A binder to this site on the Corynebacterium DUF5318 domain-containing protein faces a mixed chemical problem: leucines and aromatic rings lie among aspartates and arginines, and covering a greasy surface risks cutting nearby charges off from water.

Target sequence: MFAYRYEISHEWARRQTLRDFHAGRLLLSDVCDADFLLRTASEFHGSPAERPCPICGGEMRDVKWVYGDALGRRANTARSEDEIDRLVAEVGPITVHFVEVCPECKWNYLCKAFTACPVG

Starting nanobody (VHH): QVQLQESGGGLVQAGGSLRLSCTTSGFTSSIKVVSWFRQAPGEEREFVGAIWWGDGNTYYADSVKGRFTISRDNAKNTFYLQMNSLKTEDTAVYYCAAAVIRSGIRPYNNFKYYWGQGTQVTVSS

Folding the sequences together gives this model.
């Protein structure tokens, strides 16, 4: 079992990015650039997001990306909750990035990060 | 600099089986995912399935789940797509592709893709 700890929220930065986009300081191609791997990972390893895409209003997905030196080649991959549980049990604490992805317009943003820590 | 070459395509009757190979070469240590795609004439390219390089986890499009299996050999340079219970709607050119790490700011969205030339699979009734 694990728990998410030490949240780092990027919601302020997300709002600034959207302000810059709507002001014309960022192009559509700067913000709607979700990679094919990111989009497929969000579909197969992600979950429905609660909020709509801030660009097109479409439905989004949330996907979790894992990082940490102890992960070796498993770092920078998309994981489900069950997989994160197994990784944490094996290697201890790891970093988890929550990324929202719009499959329709390709908006994507790293909304928050946690450390996934073993419990018990 | 990753090169991919598909092989193993051909003509097969519905209900039959075929195994495709994707041989990778070059700087393969940076590969994160190897994927299979297919494209029928006049249609958009369709995702078939993928395998994560590190731990070998696989995932598949709904249209092929339970019929297709992706695997990697011990040498780590060849990936296979085992296609069972083939249907006429599986007829397509099949491509393998590798997503390779690039340096950059957003590691979850900073990959370069390398593609093979494709191999034709034709399923006759």
């Amino acid at each position: 079992m694990f728990a998410y700890r030490y949240e780092i929220s990027h919601e302020w930065a997300r709002r600034q990015t959207l302000r810059d986009f709507h002001a014309g300081r960022l192009l559509l191609s700067d913000v709607c650039d979700a990679d094919f791997l990111l989009r497929t990972a969000s579909e197969f390893h992600g979950s429905p997001a609660e909020r709509p895409c801030p660009i097109c209003g479409g439905e989004m997905r949330d996907v979790k990306w894992v990082y940490g030196d102890a992960l070796g080649r498993r770092a920078n991959t998309a994981r489900s909750e069950d997989e994160i549980d197994r990784l944490v049990a094996e290697v201890g604490p790891i970093t988890v990035h929550f990324v929202e992805v719009c499959p329709e317009c390709k908006w994507n943003y790293l909304c928050k990060a946690f450390t996934a820590c073993p419990v018990g | 600099q990753v090169q991919l070459q598909e092989s193993g395509g051909g003509l097969v009757q519905a209900g039959g089986s075929l195994r495709l190979s994707c041989t990778t070469s070059g700087f393969t240590s940076s590969i994160k995912v190897v994927s299979w795609f297919r494209q029928a004439p006049g249609e958009e390219r369709e995702f078939v399935g993928a395998i994560w390089w590190g731990d070998g986890n696989t995932y598949y499009a709904d249209s092929v789940k339970g019929r297709f299996t992706i695997s990697r050999d011990n040498a780590k340079n060849t990936f296979y797509l085992q296609m069972n219970s083939l249907k006429t709607e599986d007829t397509a050119v099949y491509y393998c592709a590798a997503a390779v790490i690039r340096s950059g700011i957003r590691p979850y969205n900073n990959f370069k893709y390398y593609w093979g030339q494709g191999t034709q699979v034709t399923v006759s009734s």

All structures and outcomes here are computed predictions, not laboratory measurements. Numbering runs sequentially along each chain rather than by an antibody scheme. Mutations are always in the binder, made on and compared with the incumbent, the best design so far.

Problem: State how Phe111 to Glu alters the interaction with the target.

Solution: The predicted interaction is greatly diminished. In CDR3, Phe111 rests against target Leu37 and Trp65, whereas the mutant cannot be reliably placed. A carboxylate is probably costly to bury on this hydrophobic patch.

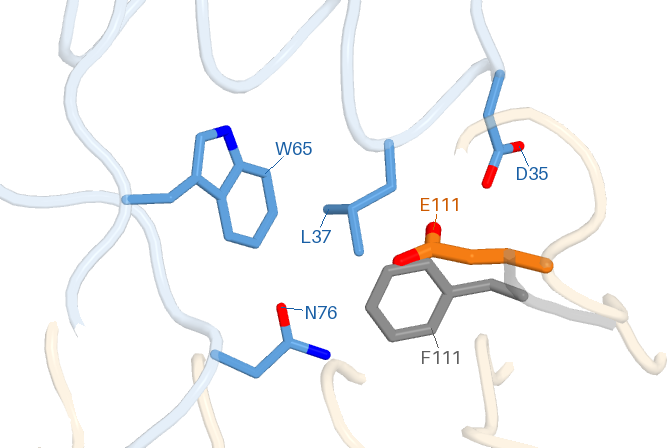
Phe111 (gray) to Glu (orange), overlaid on the incumbent's pose, with target Asp35, Leu37, Trp65 and Asn76 (blue). In every panel, a dashed line is a polar contact in that particular model; the text goes by what most predictions agree on, which may be fewer bonds.

Problem: If we mutate Arg106 to Lys, do we lose affinity?

Solution: Yes, predicted affinity falls. Either CDR3 residue forms a salt bridge with target Asp33 and a hydrogen bond to target Asn108, but binder Tyr108 loses contact with target Leu110. Arginine's longer reach may position the loop better.

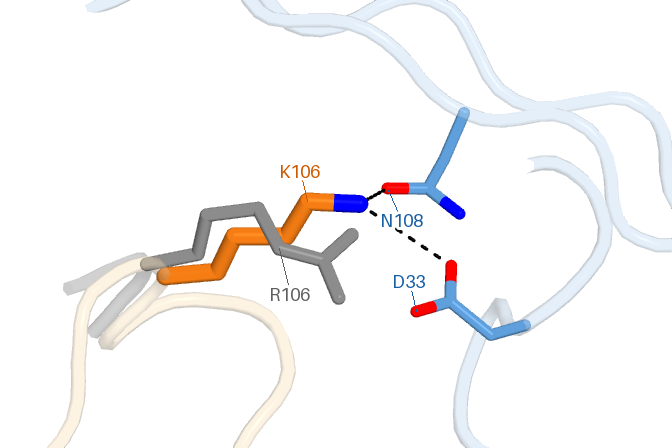
Arg106 to Lys, with target Asp33 and Asn108.

Problem: Would you keep the Tyr113 to Gly design or drop it?

Solution: Drop it; modelled binding suffers badly. Tyr113 in CDR3 lies against target Asp35 and Leu37, hydrogen-bonding to the aspartate and to the leucine's backbone. Glycine yields no dependable pose, plausibly because it removes the ring and loosens the loop.

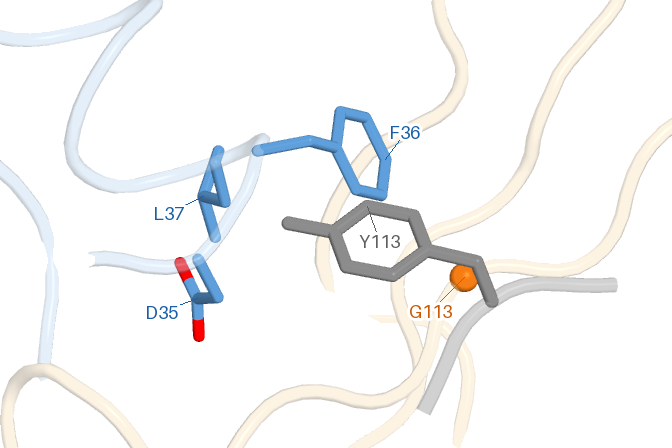
Tyr113 to Gly, with target Asp35, Phe36 and Leu37.

Problem: True or false: Pro107 to Tyr with Tyr108 to Ala would cost some binding.

Solution: True, much predicted binding is lost. In CDR3, Pro107 meets target Tyr67 and bonds through its backbone to target Asn76, while Tyr108 nestles among target Leu38, Trp65, Val99 and Leu110. No trustworthy complex emerges. Lost rigidity, lost hydrophobic contact or both could be responsible.

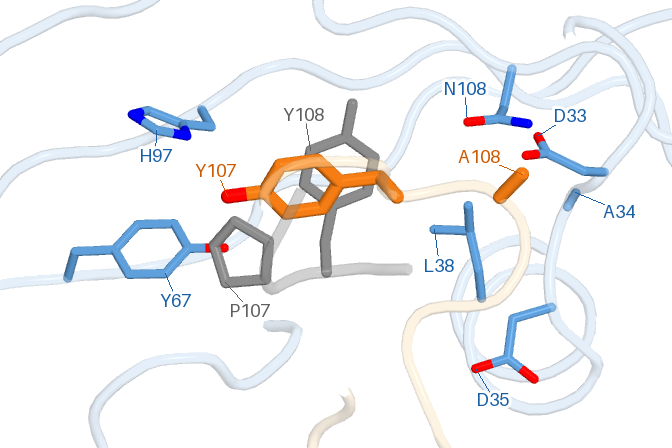
Pro107 to Tyr and Tyr108 to Ala, overlaid on the incumbent's pose, with target residues including Leu38 and Tyr67.

Problem: If we introduce Trp53 to Met and Ala99 to Lys, should we expect improvement?

Solution: No, expect a decline. Trp53 in CDR2 leans on target Arg73, and Ala99 in CDR3 grazes target Leu37. The mutant's placement is uncertain. Lysine may sit poorly beside leucine, but neither mutation is tested alone.

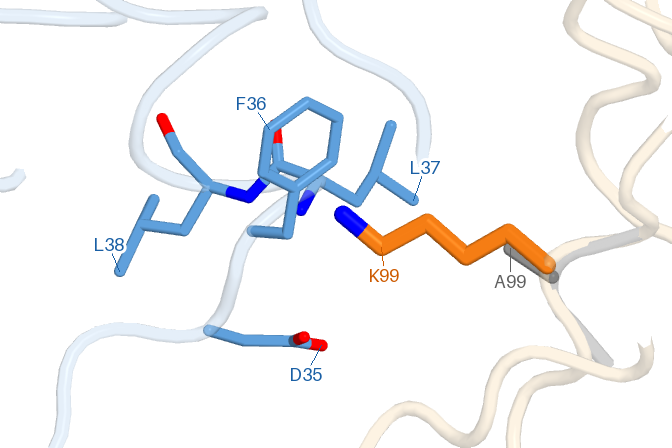
Ala99 to Lys, overlaid on the incumbent's pose, with target Asp35 through Leu38.

Problem: State how Lys32 to Thr alters the interaction.

Solution: The predicted interaction is enhanced, and this design becomes the incumbent. Lys32 in CDR1 hydrogen-bonds to the backbone of target Arg73 and Ala75, while threonine only brushes target Leu37, Asn76 and Thr77. These contacts do not explain the gain, though removing a positive charge near the target's arginines may help.

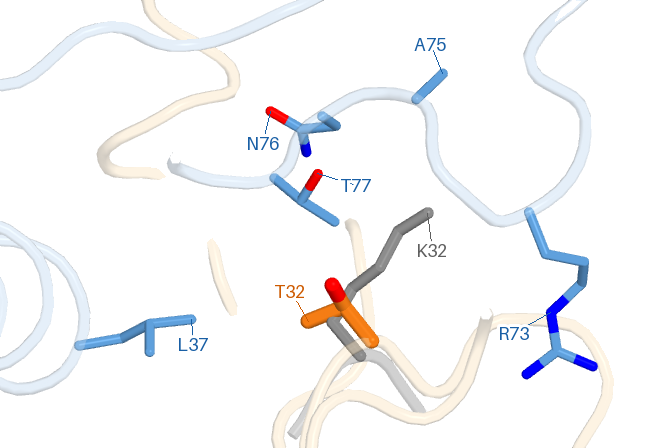
Lys32 to Thr, with target Leu37, Arg73, Ala75, Asn76 and Thr77.

Problem: If we mutate Gly104 to Glu, do we lose affinity?

Solution: No, we gain predicted affinity, and Glu104 joins Thr32 in the incumbent. Neither residue at this CDR3 position makes lasting contact with the target, so any cause is presumably indirect, perhaps loop shape or overall charge.

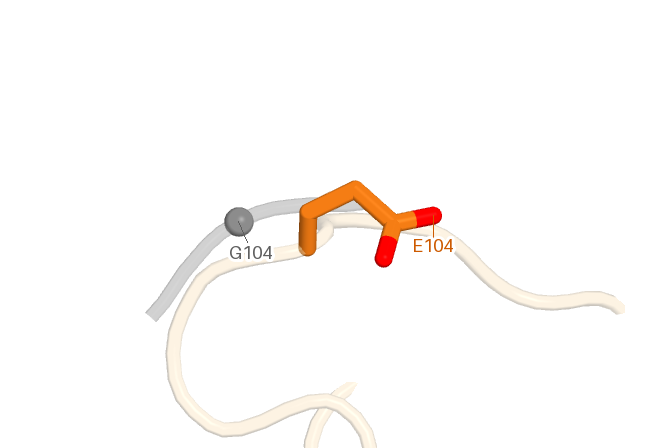
Gly104 to Glu, with no target residue near enough to draw.

Problem: Would you keep or drop the design combining Gly54 to Glu and Tyr113 to His?

Solution: Drop it; computed binding suffers. In CDR2, Glu54 presses on target Arg73 and Arg74, which glycine only skims. His113 keeps the hydrogen bond to target Asp35 and reaches target Phe36, but loses the bond to target Leu37's backbone. Binder Thr28 also loses its backbone bond to target Arg73. Either mutation could be at fault.

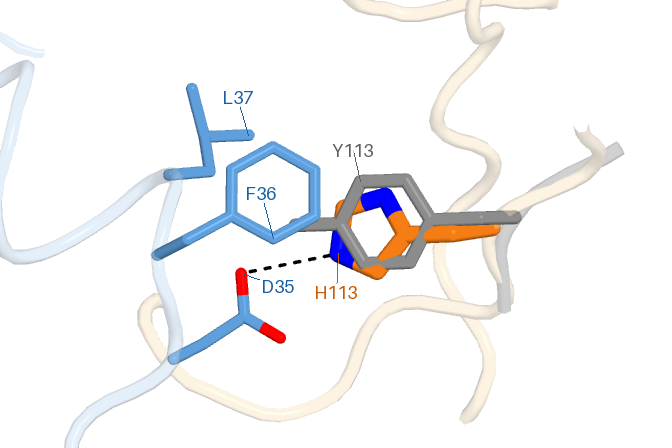
Tyr113 to His, with target Asp35, Phe36 and Leu37.

Problem: True or false: Trp53 to Asp would cost some binding.

Solution: False; predicted binding stays about the same, and the incumbent stands. A salt bridge replaces the ring's contact with target Arg73, while binder Thr28 loses its backbone bond to that arginine. The trade appears roughly even.

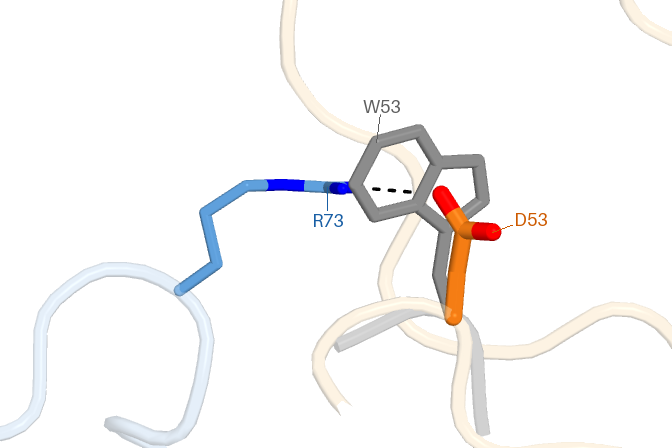
Trp53 to Asp, with target Arg73.

Problem: If we introduce Tyr108 to Glu, should we expect improvement?

Solution: No, expect a steep decline. Tyrosine's contacts with target Leu38, Trp65, Val99 and Leu110 give way to a complex too uncertain to interpret. This nonpolar cluster probably suits a broad ring far better than a charge.

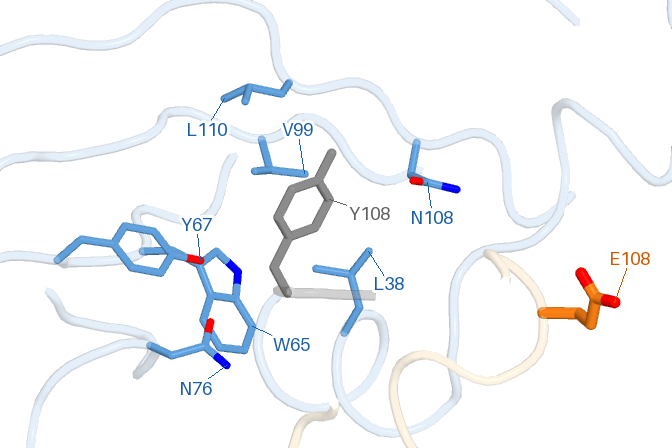
Tyr108 to Glu, overlaid on the incumbent's pose, with target residues including Leu38, Trp65, Val99 and Leu110.

Problem: State how Trp53 to Asp together with Phe111 to Trp alters the interaction.

Solution: The modelled interaction is enhanced, and both mutations enter the incumbent. Asp53 again pairs with target Arg73. Trp111 keeps target Leu37 and Trp65 and extends to target Asp35 and Asn76. Since Asp53 alone changes little, the gain probably comes from the larger ring covering more surface.

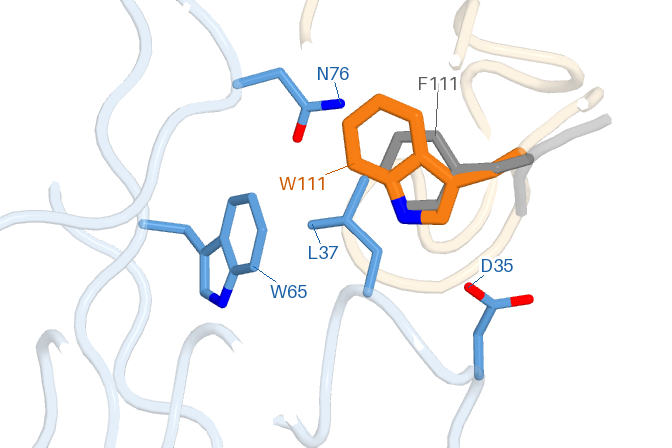
Phe111 to Trp, with target Asp35, Leu37, Trp65 and Asn76.

Problem: If we mutate Trp52 to Tyr, do we lose affinity?

Solution: Yes, predicted affinity falls sharply. Trp52 in CDR2 hydrogen-bonds to target His45 and fits against it and target Trp65, Thr77 and Ala78. Tyrosine keeps that bond and adds one to target Ala78's backbone, but no longer reaches target Trp65. Binder Val33, Phe47 and Pro107 also lose contacts. New polar bonds apparently cannot repay the lost packing.

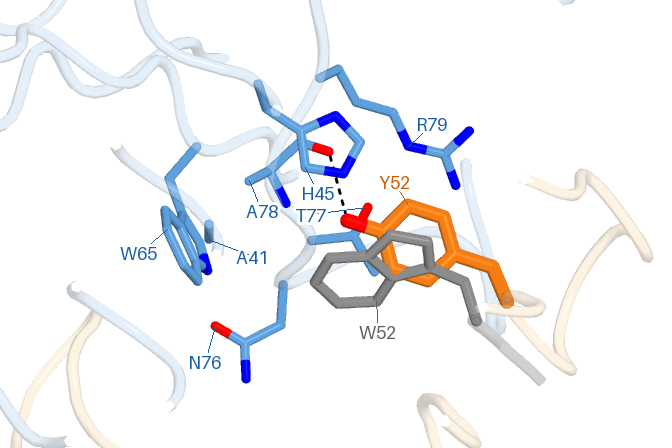
Trp52 to Tyr, with target residues including His45, Trp65, Thr77 and Ala78.

Problem: Would you keep the Tyr108 to Ile design or drop it?

Solution: Drop it; predicted binding suffers severely. Tyrosine spans target Leu38, Trp65, Val99 and Leu110, while isoleucine gives no credible pose. Hydrophobicity alone seems insufficient: like alanine and glutamate, isoleucine lacks the ring's reach and flat face.

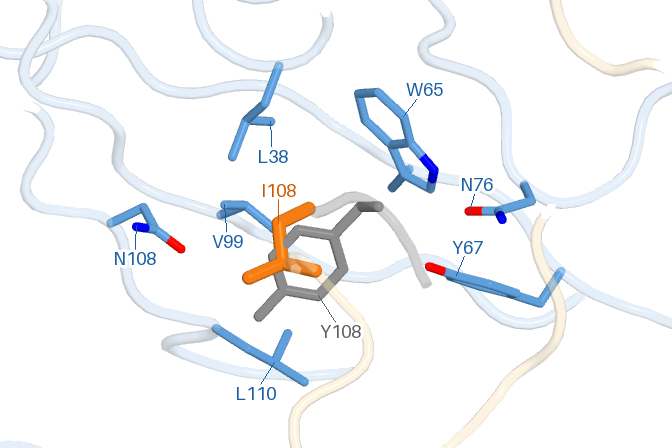
Tyr108 to Ile, with target residues including Leu38, Trp65, Val99 and Leu110.

Problem: True or false: Asp53 to Phe with Tyr59 to Thr would cost some binding.

Solution: True, the computed loss is large. Phe53 gives up the salt bridge to target Arg73 for glancing contacts. In CDR2, Thr59 still touches target Phe44 but hydrogen-bonds to target His45 instead of resting against it, while binder Trp52 loses target His45 and Ala78. Disturbing Trp52 may matter, though the mutations' effects cannot be separated.

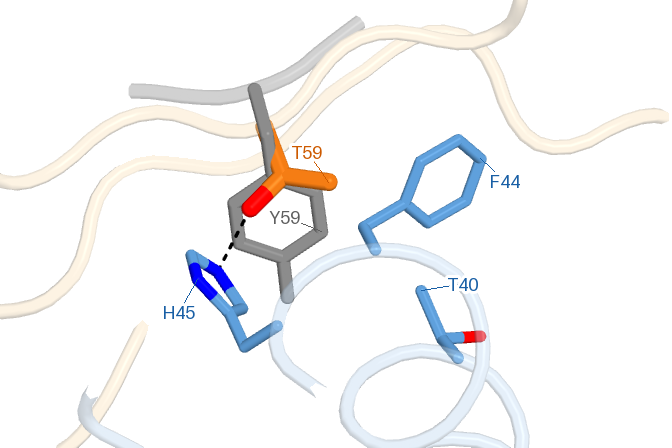
Tyr59 to Thr, with target Thr40, Phe44 and His45.

Problem: If we introduce Gly54 to Gln, should we expect improvement?

Solution: No, expect a large decline. Glycine skims target Arg73 and Arg74, glutamine finds no stable partner, and binder Asp55 loses contact with target Arg74. The loop may need glycine's backbone freedom, which would also fit the decline of the Glu54 design.

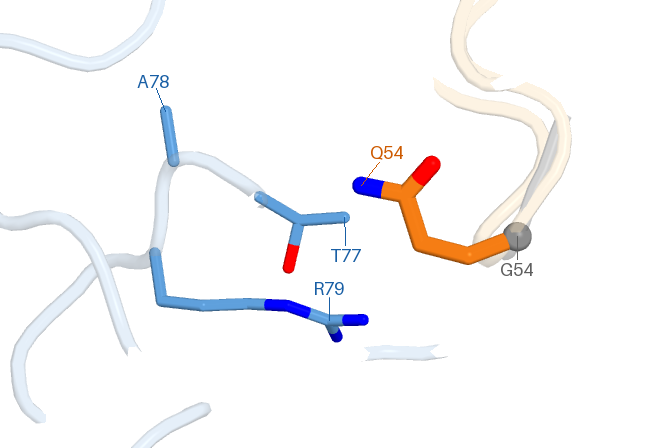
Gly54 to Gln, with the incumbent overlaid on the new pose beside target Thr77, Ala78 and Arg79.

Problem: State how Trp52 to Phe alters the interaction.

Solution: The predicted interaction is greatly diminished. Phenylalanine retains only target Thr77, losing target His45, Trp65 and Ala78. Taken with the tyrosine result, this suggests that the site favors tryptophan's broad double ring, and that a hydrogen-bond donor alone is not enough.

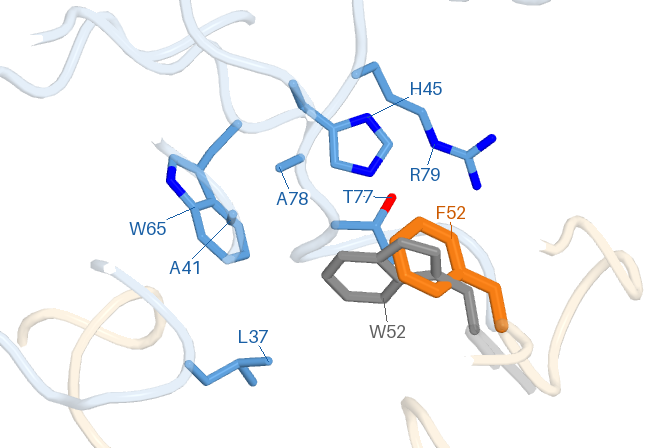
Trp52 to Phe, with target residues including His45, Trp65, Thr77 and Ala78.

The best design overall carries Lys32 to Thr, Trp53 to Asp, Gly104 to Glu and Phe111 to Trp. It ranks far above the start in predicted binding, with a confidently modelled interface.

Its sequence: QVQLQESGGGLVQAGGSLRLSCTTSGFTSSITVVSWFRQAPGEEREFVGAIWDGDGNTYYADSVKGRFTISRDNAKNTFYLQMNSLKTEDTAVYYCAAAVIRSEIRPYNNWKYYWGQGTQVTVSS

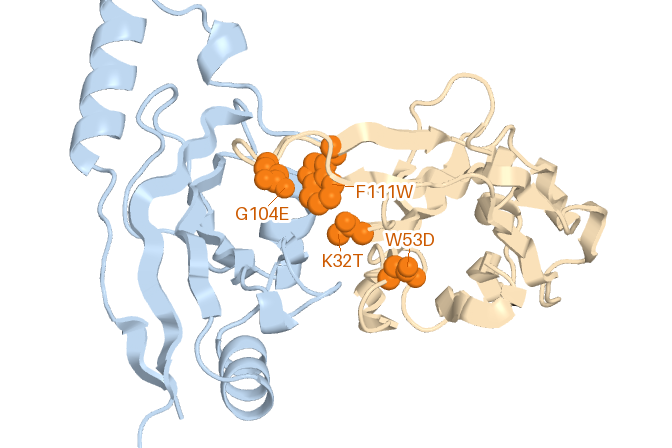
The final complex, with the target pale blue, the binder pale orange and side chains that differ from the start as orange spheres.

The predictions favor large binder aromatics around target Trp65: tryptophan at 52 and 111, and tyrosine at 108. They also favor binder Tyr113 against target Asp35, and arginine over lysine at binder 106 opposite target Asp33. Binder 53 accepts tryptophan or aspartate beside target Arg73. Threonine at binder 32 and glutamate at 104 are preferred for less clear reasons, and keeping binder Tyr59 looks prudent, though it is never tested alone. The predictions argue against shrinking the central aromatics, placing charge on the hydrophobic patch or replacing binder Gly54.